Client: My target is the N-terminal domain-containing protein of the bacterial PadR transcription regulator family, and my binder is a 79-residue minibinder.

The target sequence is: MDDQLLSTWEEVFKKGLLSFWILLLLNERESYPFEMRDLIECSSQGTISADANSIYRALNRFEKVGLVSSKLTHSASGPDRRYYMLTTEGLCLLGHFIQRNLLVFQQADIVAHMQSVLEKLEKEGD

The starting binder is: PSEAQKIFDKYAEIAAKYDLTEEQLEEVLFNSFYELDDLLDKSEDPGEKANIQGFIEIVEYFMDVGGDKFKAFAEKFLQ

Where do they meet?

Consultant: The site spans target helices bearing F34, Y56, R57, E63 and K64, a loop around P79, and strand residues R81 and R82. The binder faces it with helices 2 and 3 and a loop. All structures and binding outcomes here are computed, not measured.

Client: The first candidate is E26I, in helix 2, where glutamate only grazes target F34, R37 and A52. Is it a predicted upgrade or downgrade?

Consultant: Neither; a sideways move. I26 rests against target F34, as binder E27 now does, but that packing apparently adds little. The start remains the working design.

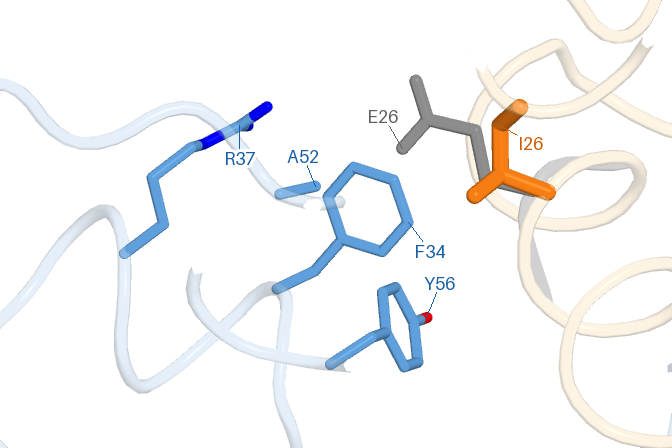
E26I near target F34, R37, A52 and Y56, with the old side chain gray, the new one orange and target residues blue. These views use one predicted model apiece and draw its polar contacts as dashes; only those that persist from model to model count as bonds in the text.

Client: Take Q24V with F30L, both in helix 2. Q24 lies against target P79, and F30 against target P33 and Y56. What is the impact on modelled binding strength?

Consultant: It decreases sharply. No reliable bound arrangement emerges, so there are no new contacts to read. The smaller side chains may leave gaps, but neither edit can be singled out.

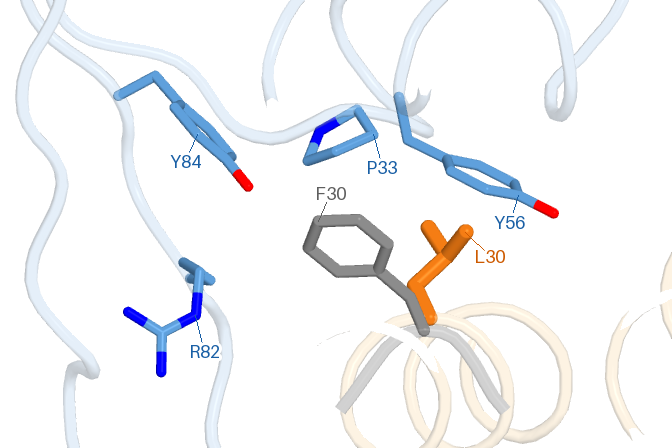
F30L with target P33, Y56, R82 and Y84.

Client: In helix 2, V28 touches target P79 and D41 forms a salt bridge with target K64. What affinity change is expected for V28I with D41W?

Consultant: A decrease. The binder's placement becomes uncertain. Tryptophan cannot keep the charge pair, which is a plausible cost, although the extra bulk at 28 could also matter.

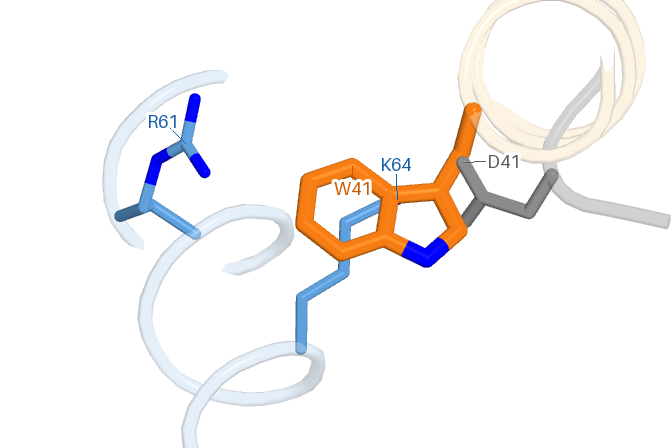
D41W with target R61 and K64.

Client: F30I alone replaces the ring that meets target P33 and Y56. Upgrade or downgrade?

Consultant: A predicted downgrade, again without a dependable pose. Isoleucine is hydrophobic too, but it is shorter and branches beside the backbone, so it probably fits this surface less well.

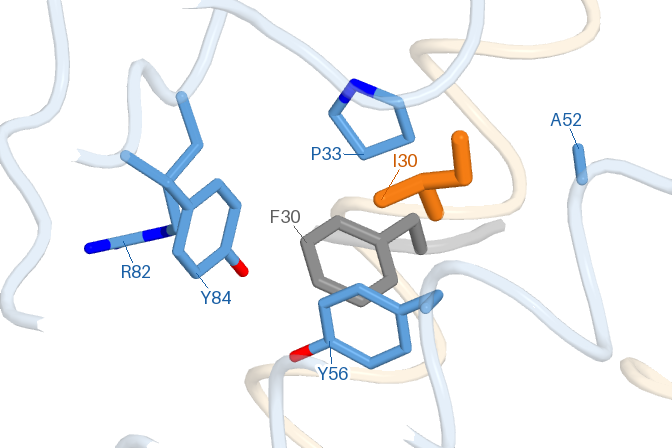
F30I with target P33, A52, Y56, R82 and Y84.

Client: Binder Y34, in helix 2, hydrogen-bonds to target E63 and leans on it and R82. Binder M63, in helix 3, touches target N53 and Y56, with a backbone hydrogen bond to N53. How does Y34L with M63F affect binding?

Consultant: Predicted strength decreases, and the complex is too uncertain to inspect. Leucine lacks tyrosine's hydroxyl and phenylalanine lacks methionine's flexibility; either could be responsible.

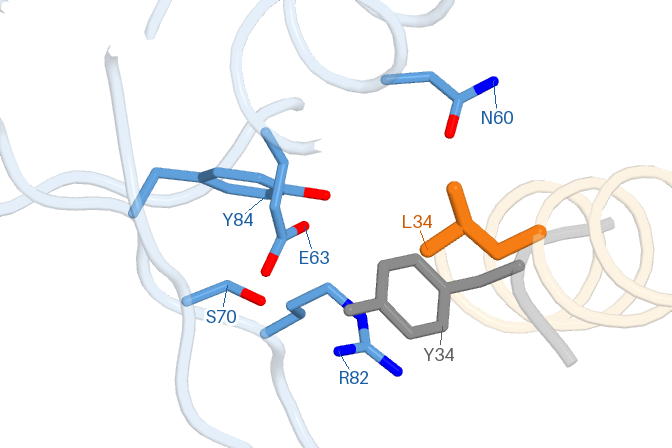
Y34L with target N60, E63, S70, R82 and Y84.

Client: L20, in the binder's loop, sits against target P79. What is the expected affinity change for L20Y?

Consultant: A large increase, and this becomes the working design. Y20 covers target G78 as well as P79. Aromatic rings stack well on proline and on the backbone that glycine leaves exposed, which likely explains the gain.

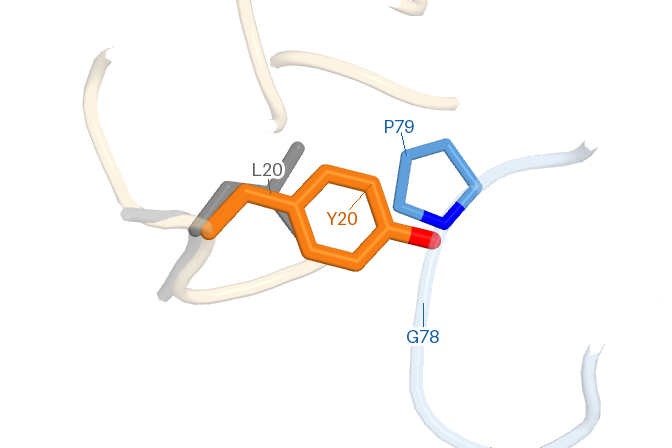
L20Y with target G78 and P79.

Client: Binder F30 now touches target P33, F34, A52, N53 and Y56, with a backbone hydrogen bond to Y56. Is F30Y an upgrade or a downgrade?

Consultant: A downgrade in predicted binding. Y30 keeps target P33 and Y56 but trades the other packing for R82 and Y84, hydrogen-bonding to N60 and Y84. Satisfying the hydroxyl seems to draw the ring from a better seat, so added hydrogen bonds need not help.

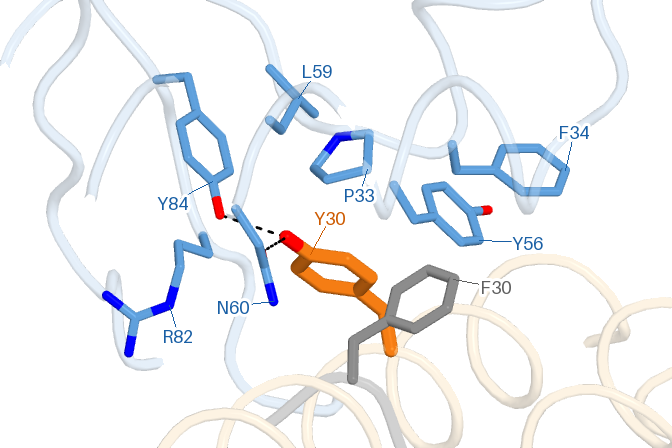
F30Y with target P33, F34, Y56, N60, R82 and Y84.

Client: F33, in helix 2, rests on target Y56. What does F33H do to binding strength?

Consultant: Computed strength increases, and the edit is carried forward. H33 still lies against target Y56 and adds a hydrogen bond to it, although binder F30 loses its backbone bond there. A polar ring probably suits tyrosine by offering both a flat face and a bonding partner.

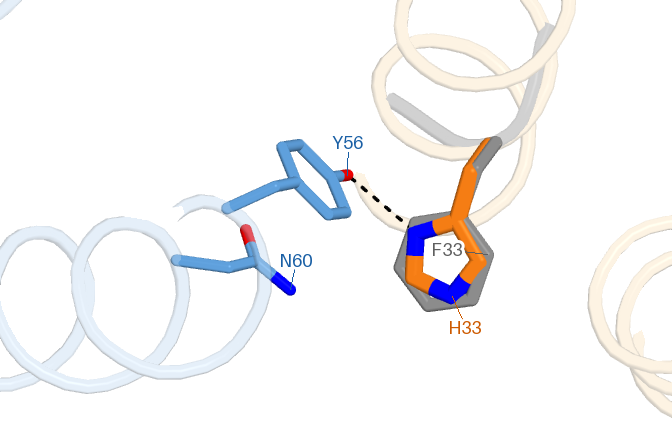
F33H with target Y56 and N60.

Client: N31, in helix 2, hydrogen-bonds to the backbone of target D80. What affinity change is expected for N31L?

Consultant: None to speak of. Leucine nestles against target D80 instead, perhaps making up for the lost bond. The working design keeps N31.

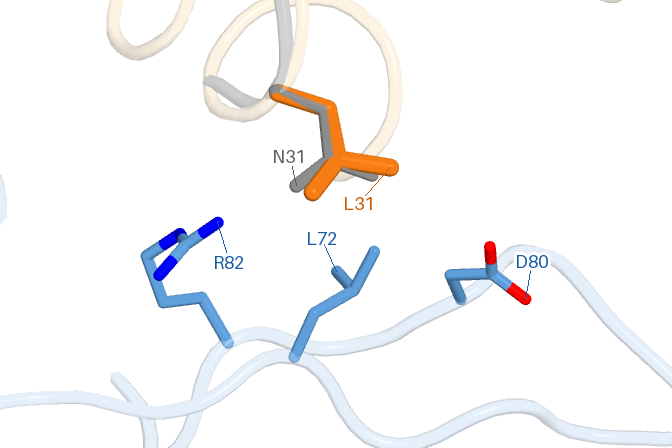
N31L with target L72, D80 and R82.

Client: F30M replaces the ring lying among target P33, F34, A52, N53 and Y56. Is that a modelled upgrade or downgrade?

Consultant: Neither, so F30 stays. Methionine reaches the same residues, while binder D64 loses a hydrogen bond to target N53. A long, flexible, nonpolar chain can apparently stand in for phenylalanine where isoleucine and tyrosine cannot.

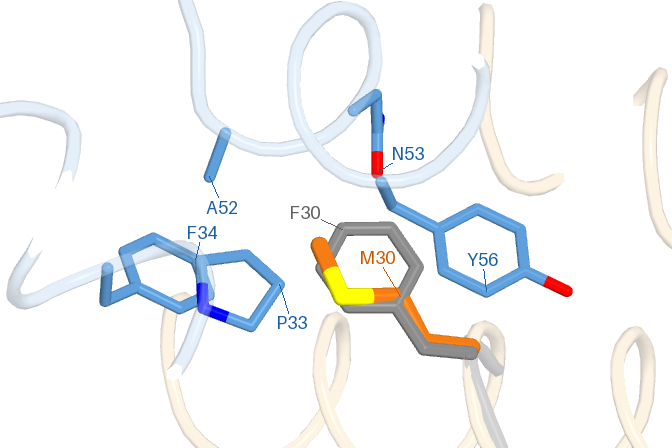
F30M with target P33, F34, A52, N53 and Y56.

Client: This candidate pairs E26I with D38R in helix 2. E26 now touches target F34, while D38 has no lasting partner. What is the impact on binding?

Consultant: Predicted strength increases, and both edits join the working design. I26 stays on target F34. R38 forms a salt bridge with target E63, hydrogen-bonds to N60 and lies along K64 despite their like charges. Binder E27 loses contact with target P79, and binder D64 its bond to target N53. Since E26I alone is neutral in the starting design, arginine's reach and charge probably supply the gain.

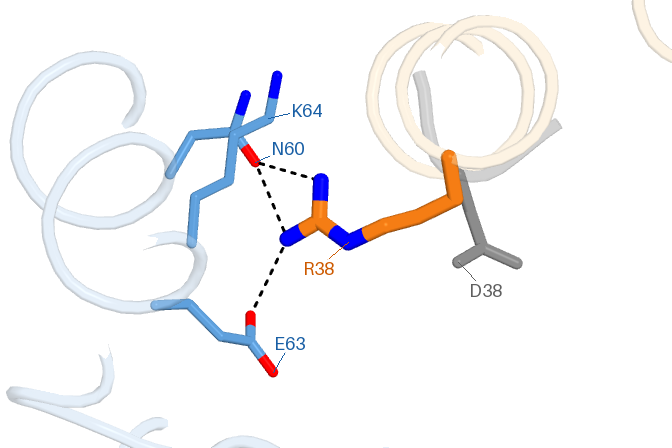
D38R with target N60, E63 and K64.

Client: E23, in helix 2, touches target F34 and pairs with target R37. What is the expected affinity change for E23V?

Consultant: Essentially none, so E23 stays. Valine keeps the contact with target F34 without the salt bridge, suggesting that this charge pair contributes little overall.

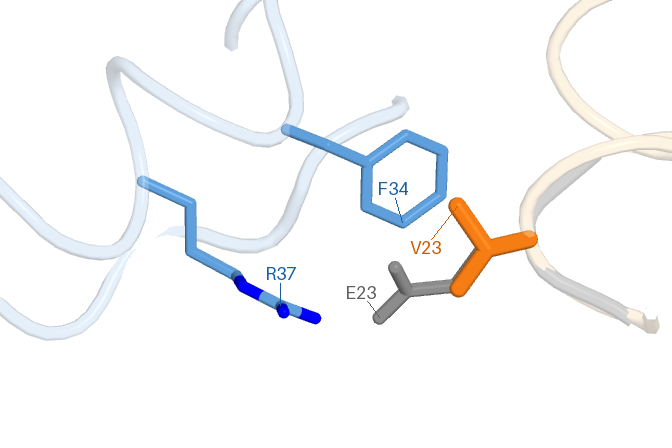
E23V with target F34 and R37.

Client: Y20F removes the hydroxyl from the ring over target G78 and P79. Upgrade or downgrade?

Consultant: A sideways move in the predictions. Phenylalanine covers the same residues, so the ring appears to be what counts. Y20 is retained.

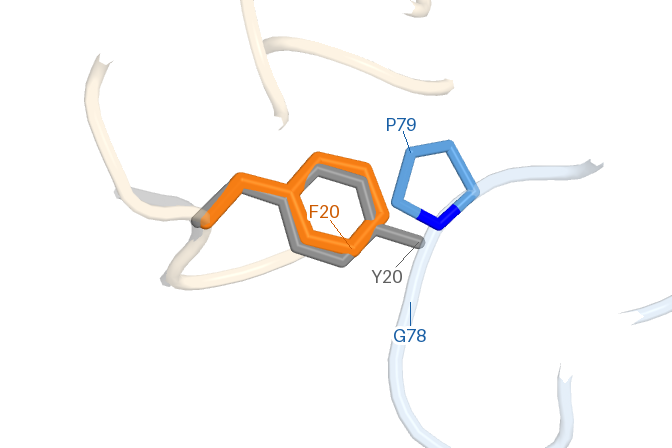
Y20F with target G78 and P79.

Client: In helix 2, I26 and E27 both touch target F34, and E27 forms a salt bridge with target R81. How does I26V with E27F affect binding?

Consultant: Modelled strength decreases. V26 still meets target F34, and F27 spreads over target Y32, F34, P79 and R81, but the salt bridge goes and binder F30 loses contact with target F34. Those losses may outweigh the new packing, though the valine could share the blame.

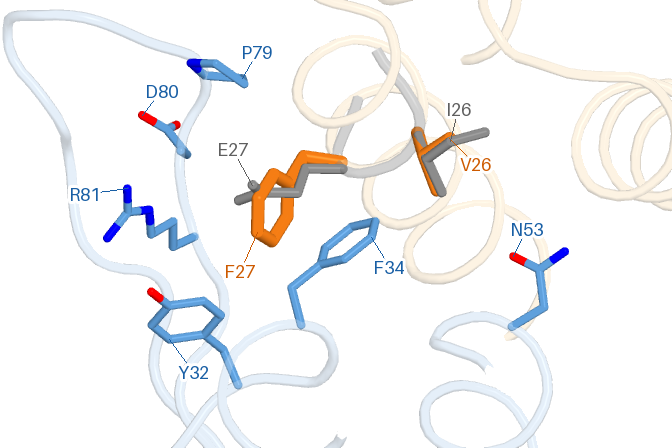
E27F and I26V with target Y32, F34, N53, P79, D80 and R81.

Client: Binder H33 lies against target Y56 and hydrogen-bonds to it. What affinity change is expected for H33I?

Consultant: A large decrease. I33 still touches target Y56, but its hydrogen bond now involves backbone. Elsewhere, binder E23 loses target R37, binder F30 loses target N53, and binder E27 shifts its packing from target F34 to P79 and R81. Binder E60 gains a backbone bond to target N53. Replacing the flat, polar ring with a branched chain seems to unsettle the wider interface.

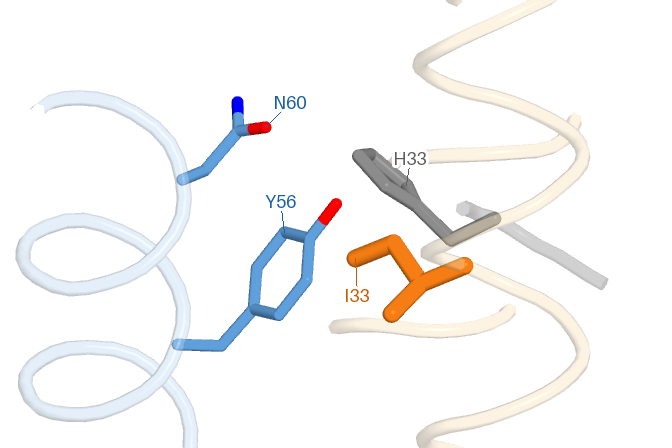
H33I with target Y56 and N60.

Client: Consider Y20H with E23L. Y20 covers target G78 and P79, while E23 meets target F34 and R37. Upgrade or downgrade?

Consultant: A predicted downgrade. H20 only brushes target P79, L23 keeps target F34 without the salt bridge, and binder D64 loses its pairing with target R57. Because valine is tolerated at 23, the smaller, more polar ring at 20 is the likelier cause, though this pair cannot establish that.

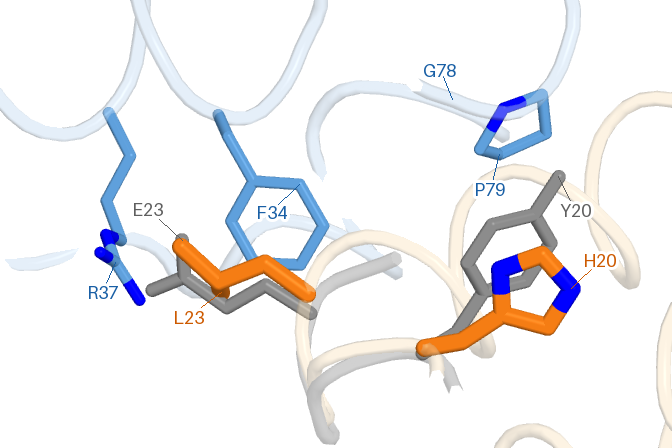
E23L and Y20H with target F34, R37, G78 and P79.

Client: D64, in helix 3, forms a salt bridge with target R57. What is the impact of D64K?

Consultant: Predicted binding strength is about unchanged. The lysine gives up the bridge and only skims target N53. It may simply turn toward solvent, where charge pairs are often worth little. D64 stays.

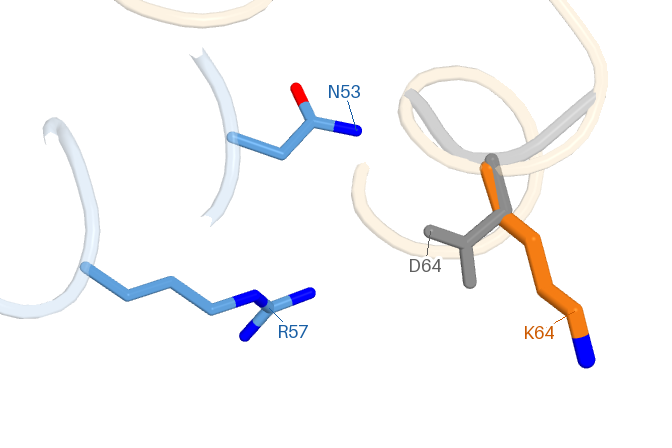
D64K with target N53 and R57.

Client: Which design comes out best overall?

Consultant: The working design with L20Y, E26I, F33H and D38R, which is predicted to bind far better than the start. Its sequence is: PSEAQKIFDKYAEIAAKYDYTEEQLIEVLFNSHYELDRLLDKSEDPGEKANIQGFIEIVEYFMDVGGDKFKAFAEKFLQ

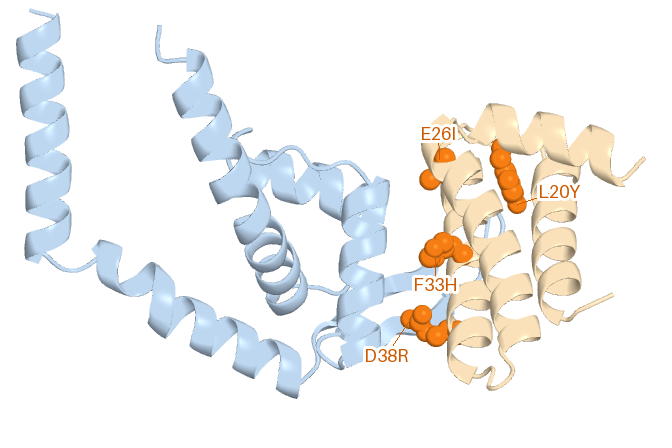
The final complex, with the target pale blue, the binder pale orange and side chains that differ from the start as orange spheres.

Client: So what does this target want from a binder?

Consultant: The predictions favor tyrosine or phenylalanine at binder position 20, over target G78 and P79. They favor phenylalanine or methionine at 30, among target P33, F34 and Y56, and histidine at 33 to bond with Y56. Arginine at 38, reaching target E63 and N60, probably helps too.

They also lean toward keeping binder E27, Y34 and D41 opposite target R81, E63 and K64, although that evidence comes only from paired edits. Binder positions 23, 26, 31 and 64 each tolerate a quite different side chain. The choices to avoid are isoleucine at 30 or 33, tyrosine at 30, and possibly leucine at 30 or histidine at 20.